# Side-chain preferences of a minibinder against a bacterial cytochrome c

The target is cytochrome c from a Rhodobiaceae bacterium, possibly one domain of the protein: MRMKLSVAACLIALATAALAHQGASGVVKKRMELMKDTAQHMKSIAGMVSGKSELDTGSLTASAQTIAAHAGDIPDLFPEGSLHDPSEALPKIWEEWEDFTMLANDLSERAEQLAAVADDGASAADLQAAFGKVGETCKSCHTDFRLKKQ

The starting design is a 72-residue minibinder: MFDFSVFDDFEPDDEIDPEVLYESLRRYSEYASFDSAFVADAYEYLEEHGTQEDLDRLEDIVDEAYDYMGRF

Folding the sequences together gives this model.
Amino acid sequence: MRMKLSVAACLIALATAALAHQGASGVVKKRMELMKDTAQHMKSIAGMVSGKSELDTGSLTASAQTIAAHAGDIPDLFPEGSLHDPSEALPKIWEEWEDFTMLANDLSERAEQLAAVADDGASAADLQAAFGKVGETCKSCHTDFRLKKQ
Amino acid sequence: MFDFSVFDDFEPDDEIDPEVLYESLRRYSEYASFDSAFVADAYEYLEEHGTQEDLDRLEDIVDEAYDYMGRF
């Protein structure tokens, strides 16, 4: 009898957690989730190349491949007119669409290069260099196309 | 080579001010050019000379920096 109340409380808590992301909908929600997942993979790779976590070449390769796949999806997640709260994307994206999509393609290419370097069993220095190129692409895109926090 | 210039303003026995570390990491993560060598050196230094509380603070700062990196 007590288990029924506990199950209902768990379902309510799960629904409440899902509602905590309320405020983004449609394609804006999807691209924000993609960017968050990309950052989580960046963090995982950073932990391995910094020595914070054990280097697992298979896991690093898989994370880099996920970043590359996410980068390939970016152009489809920014249809014109899709700018609304809580997105921090700038309207400059559609004014400079070719540059924006070129950066997305660069990210995908550099993430694939990182995956290849990791799969080949490269040194920590080579991994750090390839990872740095991925991070520089994130920086370039955010510098031009994301609202800056003061 | 580890560069602790962000720590130059602190006494050897002082706790690392997480706001100074956070601002340094946030600047790099805002530009998505995290210096993984710097982060590696910070973890190595705190593993040898810091407390578990210092390591936990560094981890929280790194987590927050990556959360910011994922905003778009």

The site is mostly helical. One target helix presents Met35, Ala39, Met42, Lys43, Ala46 and Ser50, and a second region runs from Phe131 through Lys139, His142 and Phe145 into a basic tail bearing Arg146, Lys148 and Lys149. Target loops add Lys52, Phe78 and Ser87 to Ala89. The binder meets this surface with its second, third and fourth helices and its C-terminal end.

All structures and binding effects described here are computed, and none has been measured. Each step mutates the running best, initially the starting design, and is compared with it.

## 1. F72Y

The predicted effect of F72Y is strongly negative. The binder's terminal Phe72 sits in a pocket lined by target Met35, Phe78, Ala89, Ile93, Cys141, His142, Phe145 and Arg146, while its backbone hydrogen-bonds to target residues 87 to 89. With tyrosine, no reliable pose emerges. The added hydroxyl may find neither room nor a polar partner in this largely hydrophobic pocket. Phe72 stays.

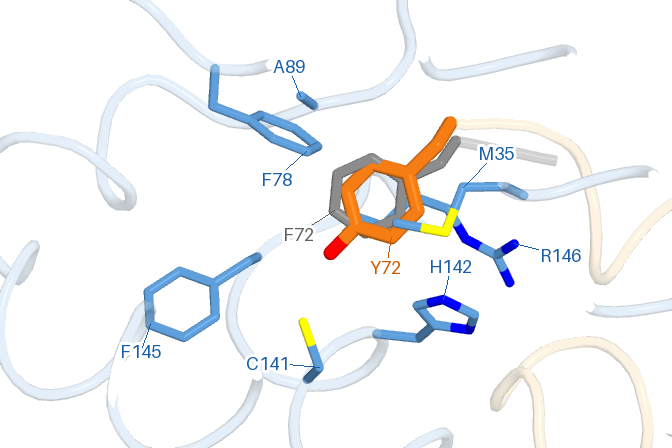
F72Y, with the old side chain in gray, the new one in orange and target residues, including Met35, Phe78, His142 and Phe145, in blue. Here and below, any dashes link polar atoms that lie close in one sampled model; the discussion ignores those that don't recur across predictions.

## 2. P18G

For P18G, the predicted effect is neutral. Binder position 18, in the second helix, makes no persistent contact with the target as either proline or glycine, which probably explains the indifference. The mutation is not kept.

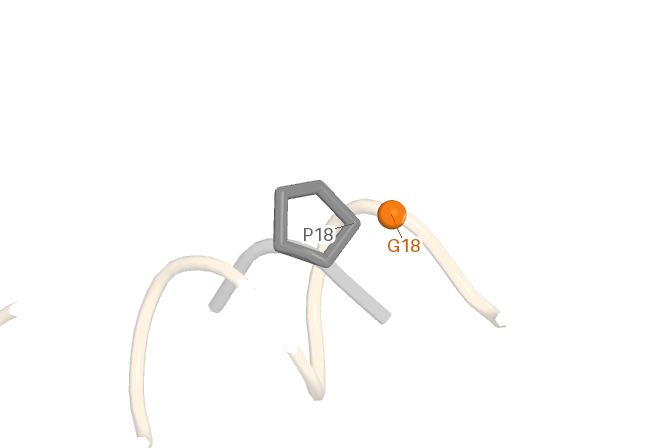
P18G, with the old binder laid onto the new pose and no target residue near enough to draw.

## 3. R71S

R71S also has a neutral predicted effect. Binder Arg71, in the terminal loop, forms a salt bridge with target Glu88 but lies near the like charge of target Lys149. Serine hydrogen-bonds to Glu88 instead and retains the backbone hydrogen bond to target Arg146, while binder Phe72 loses contact with target Cys141. The weaker attraction may be offset by the loss of repulsion. The running best keeps Arg71.

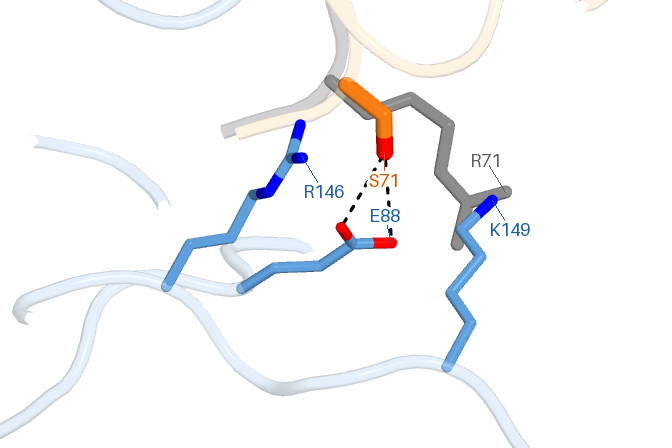
R71S beside target Glu88, Arg146 and Lys149.

## 4. Y68W/M69L

Y68W/M69L gives a clearly positive predicted effect. Both positions lie near the end of the binder's fourth helix. Like the tyrosine, Trp68 rests against target Arg146 and Lys149 and hydrogen-bonds to Arg146 through its backbone, but it also reaches target Lys148. Leu69 preserves the methionine's contacts with target Ala39 and Met42. Binder Phe72 again loses target Cys141.

A broad indole suits the long aliphatic stems of basic side chains, and leucine offers hydrophobic bulk with less flexibility than methionine. Either could account for the gain. The pair enters the running best.

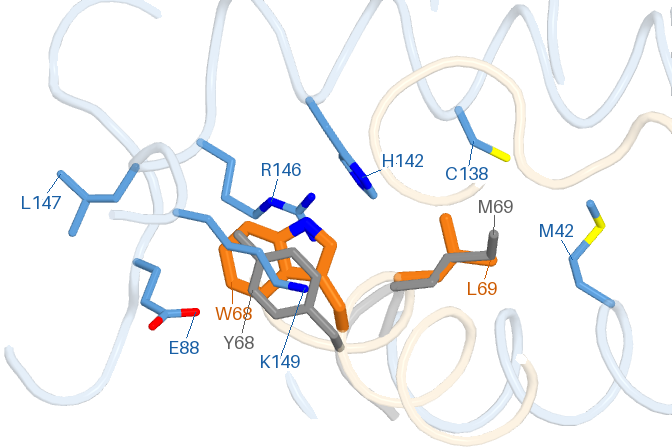
Y68W/M69L among target residues including Met42, His142, Arg146 and Lys149.

## 5. Y28Q/Y31D/A32S

With Y28Q/Y31D/A32S, the predicted effect is clearly positive. Binder position 28 has no lasting target contact before or after. At the end of the second helix, Tyr31 lies against target Lys139, which Asp31 only grazes. In the following loop, Ala32 scarcely reaches that lysine, whereas Ser32 contacts Lys139 and His142 and hydrogen-bonds to target His142 and Arg146.

Binder Ser33 also gains contact with Lys139, while binder Phe34, Glu59 and Tyr66 lose contacts with target Gly135, Lys52 and Ala46, respectively. The serine's hydrogen bonds and an acid near a basic patch are plausible benefits, but this step cannot separate them. All three mutations are carried forward.

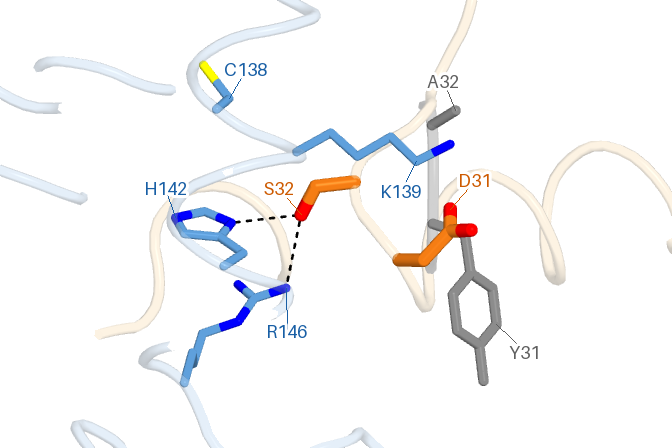
A32S and Y31D near target Lys139, His142 and Arg146, with the old binder laid onto the new pose.

## 6. E30L/R71L/F72H

The predicted effect of E30L/R71L/F72H is strongly negative, and the variant has no dependable pose. The mutations remove binder Glu30 from the fringe of target Arg146 and Lys149, take away the Arg71 salt bridge to target Glu88, and replace the pocket-filling phenyl ring with a smaller, polar imidazole. Given step 1, F72H is the leading suspect, though it is not tested alone. The set is discarded.

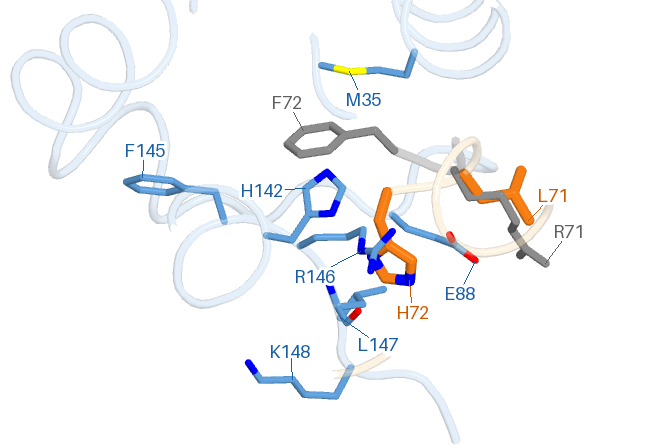
F72H and R71L laid onto the earlier design's pose, near target Met35, Glu88, His142 and Phe145.

## 7. E30D/D31E/L69V

E30D/D31E/L69V has a strongly negative predicted effect. Binder Asp30 gains a salt bridge to target Lys149, and Glu31 stays at the margin of target Lys139. Val69, however, loses leucine's packing against target Ala39 and Met42 and merely brushes Ala39, His142 and Arg146. Valine is shorter and less favorable in a helix, so the loss at position 69 may outweigh the new ion pair. None of the three is retained.

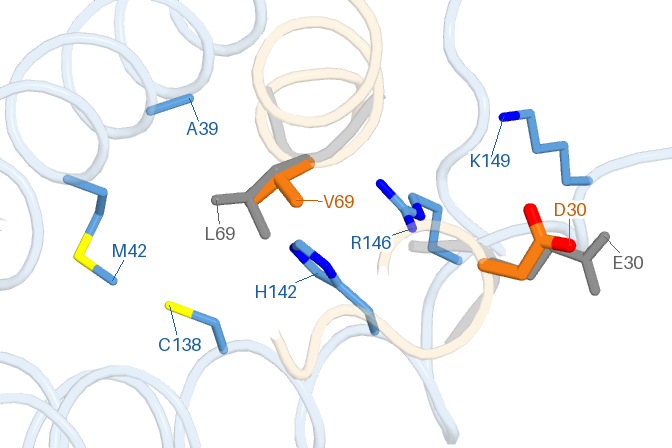
L69V and E30D with target Ala39, Met42, His142, Arg146 and Lys149.

## 8. A37E/Y43K/F72A

For A37E/Y43K/F72A, the predicted effect is strongly negative. In the binder's third helix, position 37 still only skims target Gln128, and Lys43 takes over the tyrosine's contact with target Lys52, bringing like charges together. Ala72 touches target Met32 and Met35 and keeps a backbone hydrogen bond to Glu88, but leaves most of the pocket empty.

Binder Leu69 gains a backbone hydrogen bond to target Arg146, and binder Ala40 loses target Ser50. The vacated pocket is the likeliest cause, with the lysine a possible contributor. The running best is unchanged.

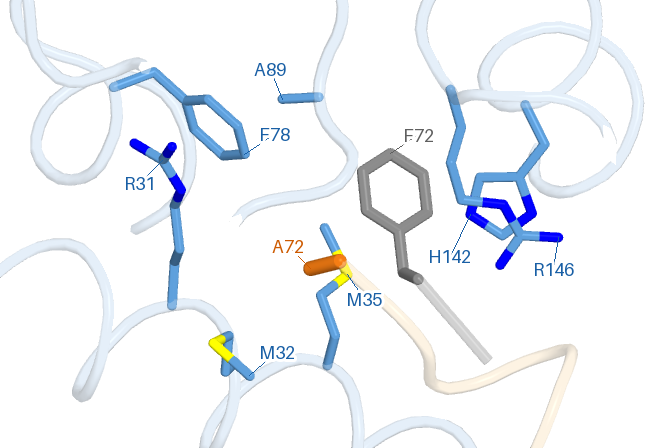
F72A with target residues including Met32, Met35, Phe78 and His142.

## 9. S33T/S36D

S33T/S36D produces a clearly negative predicted effect. Binder Ser33 contacts target Lys139, but threonine makes no stable contact from this loop position. In the third helix, Ser36 touches target Ala46, whereas Asp36 lies against target Phe131. A short, charged side chain on a nonpolar surface may be costly to desolvate, though the lost lysine contact could matter as much. Both serines remain.

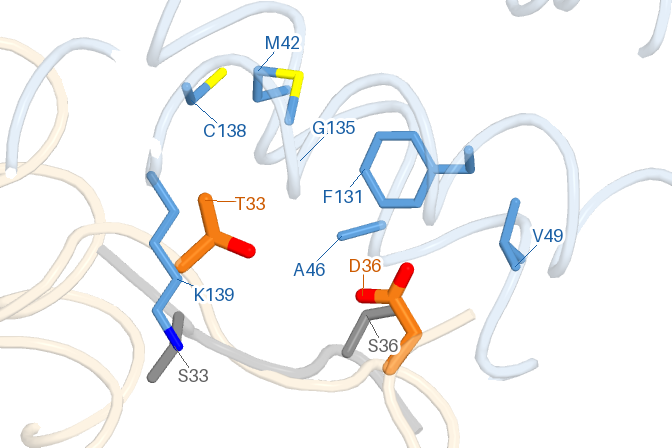
S36D and S33T near target Ala46, Val49, Phe131 and Lys139.

## 10. S36E

The predicted effect of S36E is neutral. Binder Glu36 extends beyond target Ala46 to Val49, Ser50 and Phe131, while binder Ala40 loses its contact with Ser50. Glutamate's longer stem may supply enough packing to balance the cost of placing a charge on this mostly nonpolar patch. It is not adopted.

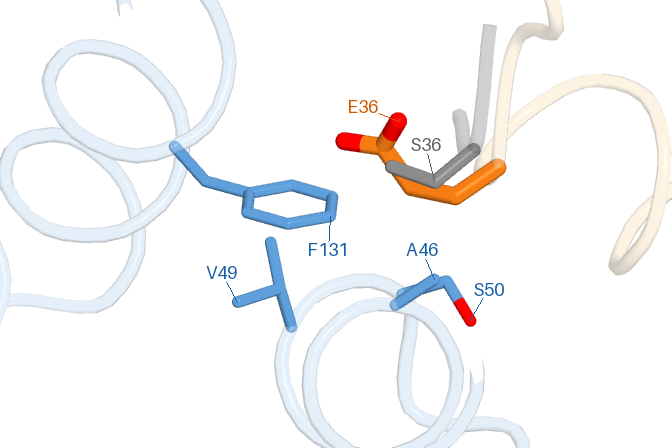
S36E against target Ala46, Val49, Ser50 and Phe131.

## 11. Y43L/D63M

Y43L/D63M has a strongly negative predicted effect, leaving no well-defined pose. In the running best, binder Tyr43 lies against target Lys52, and binder Asp63, in the fourth helix, forms a salt bridge with target Lys43. Aliphatic replacements offer these lysines neither an aromatic face nor a countercharge. Which loss matters more is unresolved, and both mutations are dropped.

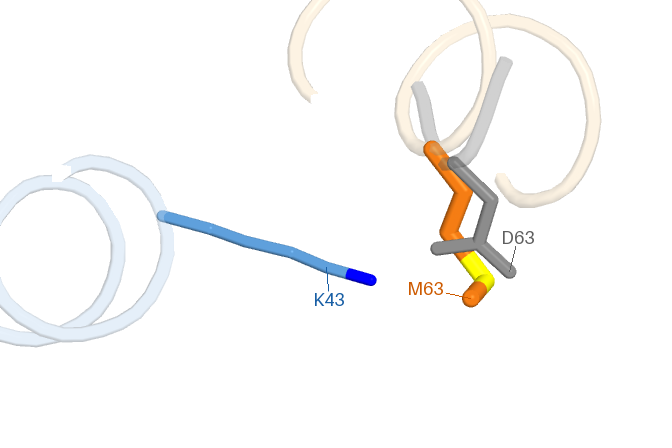
D63M laid onto the earlier design's pose beside target Lys43.

## 12. A37V/D67N/R71K

With A37V/D67N/R71K, the predicted effect is clearly negative. Binder Val37 only grazes target Ser50 and Gln128, and Asn67, like the aspartate, is marginal to target Gln40. Lys71 keeps the backbone hydrogen bond to target Arg146 but no longer engages Glu88. Binder Glu59 gains a salt bridge to target Lys43.

Losing Glu88 altogether may matter, since the tolerated serine of step 3 still hydrogen-bonds to it. Removing an acid that faces a lysine-rich target could also contribute. The set is not kept.

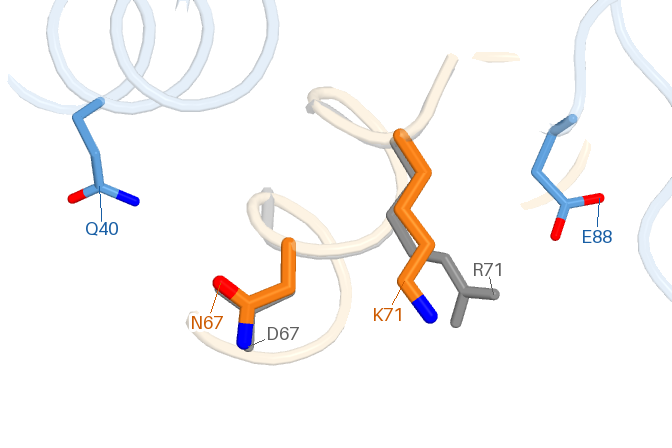
R71K and D67N with target Glu88 and Gln40.

## 13. L69Q

The predicted effect of L69Q is strongly negative. Binder Gln69 abandons target Ala39 and Met42 to contact and hydrogen-bond with target His142, and the pose shifts. Binder Ser32 loses its contact with target Lys139 and its hydrogen bond to His142, and binder Gly70 loses a backbone hydrogen bond to target Lys36.

New contacts from binder Glu30, Glu47 and Glu59 to target Lys149, Lys52 and Lys43, respectively, do not compensate. This single mutation suggests that hydrophobic packing at position 69 helps hold the pose. Leu69 stays.

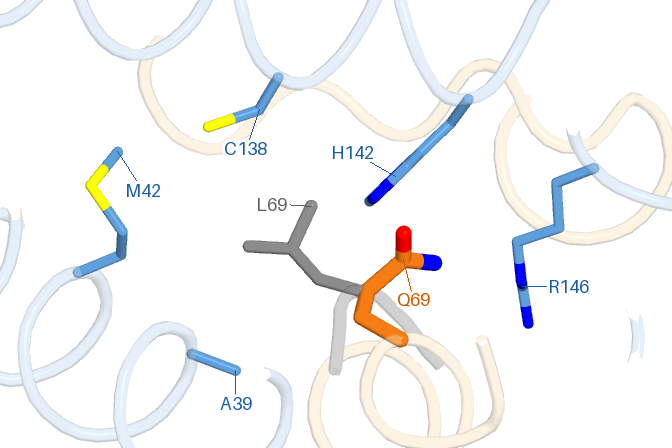
L69Q among target Ala39, Met42, His142 and Arg146.

## 14. S36I

For S36I, the predicted effect is clearly positive. Where binder Ser36 touches only target Ala46, isoleucine also packs against Val49, Gln128 and Phe131. Binder Glu59 and Tyr66 regain their contacts with target Lys52 and Ala46, respectively.

Isoleucine covers much the same patch as glutamate does in step 10, but carries no charge. Together with the aspartate variant, this points to a preference for nonpolar bulk. Ile36 joins the running best.

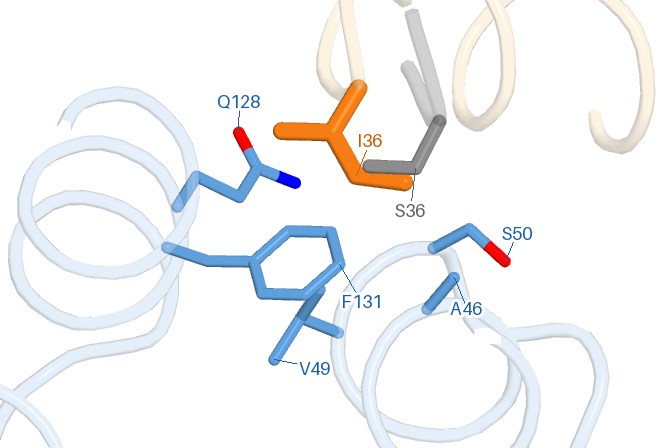
S36I against target Ala46, Val49, Gln128 and Phe131.

## 15. Y43W/Y66S/L69V

Y43W/Y66S/L69V gives a strongly negative predicted effect. Binder Trp43 maintains contact with target Lys52. Tyr66, in the fourth helix, spans target Met42, Lys43 and Ala46, but serine holds none of them. Val69 keeps target Ala39 and adds a backbone hydrogen bond to Arg146, yet loses Met42.

The pose shifts: binder Trp68 now meets target Ala39 and Lys43, binder Asp67 pairs with target Arg146, and binder Ser32 loses both its hydrogen bonds and its Lys139 contact. Shrinking two neighboring side chains probably undermines the packing between binder and target helices. The mutations are discarded.

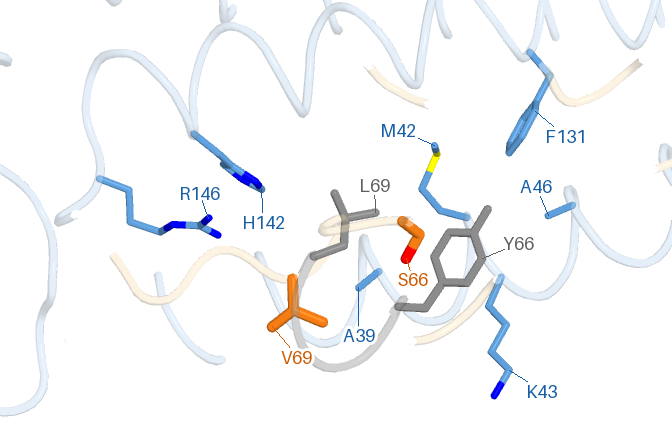
L69V and Y66S with target Ala39, Met42, Lys43 and Ala46.

## 16. Y43F/Y66M/R71K

The predicted effect of Y43F/Y66M/R71K is also strongly negative. Binder Phe43 still touches target Lys52, Met66 retains target Met42 and Lys43 but misses Ala46, and Lys71 again fails to engage target Glu88.

Binder Ile36, Asp63 and Phe72 gain packing with target Ser50, Lys43 and Cys141, respectively, while binder Ser32 loses target Lys139 and binder Leu69 loses target Ala39. Reduced coverage at position 66 and the missing salt bridge are both plausible causes. The running best stands.

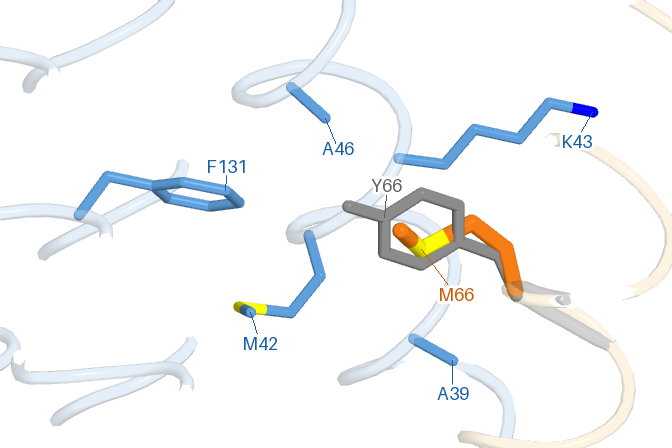
Y66M beside target Ala39, Met42, Lys43, Ala46 and Phe131.

## 17. Y66L

Y66L has a strongly negative predicted effect. Of the tyrosine's partners, binder Leu66 retains only target Lys43, losing Met42 and Ala46. New contacts of binder Phe34 with target Phe131 and binder Phe72 with target Cys141 do not make up the difference. Hydrophobicity alone appears insufficient here: as the serine and methionine variants also suggest, the site seems to need the reach and flat face of the ring. Tyr66 is retained.

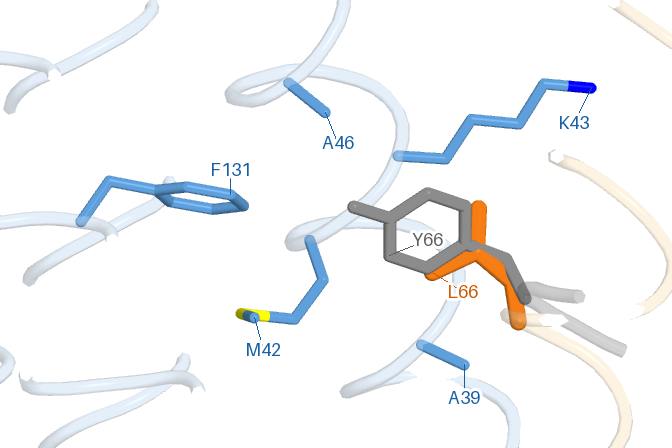
Y66L beside target Ala39, Met42, Lys43, Ala46 and Phe131.

## Final design

The best design overall comes from step 14 and has this sequence: MFDFSVFDDFEPDDEIDPEVLYESLRRQSEDSSFDIAFVADAYEYLEEHGTQEDLDRLEDIVDEAYDWLGRF

It carries Y28Q/Y31D/A32S/S36I/Y68W/M69L. Its predicted effect relative to the starting design is strongly positive, and its interface is modelled with confidence. In this model, binder Asp31 forms a salt bridge with target Lys139.

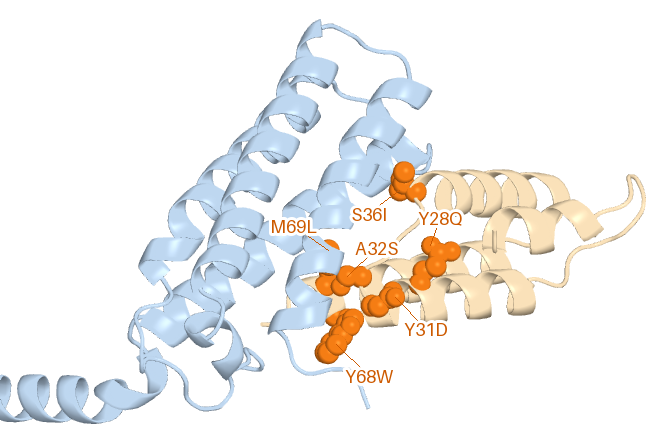
The final complex, with the target in pale blue, the binder in pale orange and side chains that differ from the start as orange spheres.

## What the target wants from a binder

The predictions favor a hydrophobic center with a specific shape. Binder Phe72 fills the pocket around target Met35, Phe78 and Phe145, Tyr66 spans target Met42, Lys43 and Ala46, and Leu69 covers target Ala39 and Met42, as methionine also can. Ile36 adds nonpolar packing on target Ala46, Val49 and Phe131. Single mutations support the choice at each of these positions.

At the rim, the predictions favor partners for the target's basic and polar residues, though the evidence comes from combined mutations. These partners are binder Trp68 along the basic tail, Ser32 at target His142 and Arg146, Asp31 at target Lys139, Asp63 at target Lys43 and Tyr43 at target Lys52. Binder position 71 accepts arginine or serine, both of which engage target Glu88.

The changes to avoid, according to the predictions, are a polar or smaller replacement for binder Phe72, a nonaromatic residue at 66 and glutamine at 69. Valine at 69, aspartate at 36 and lysine at 71 are also suspect, although each appears only alongside other mutations. New salt bridges or hydrogen bonds do not rescue the variants that give up central packing.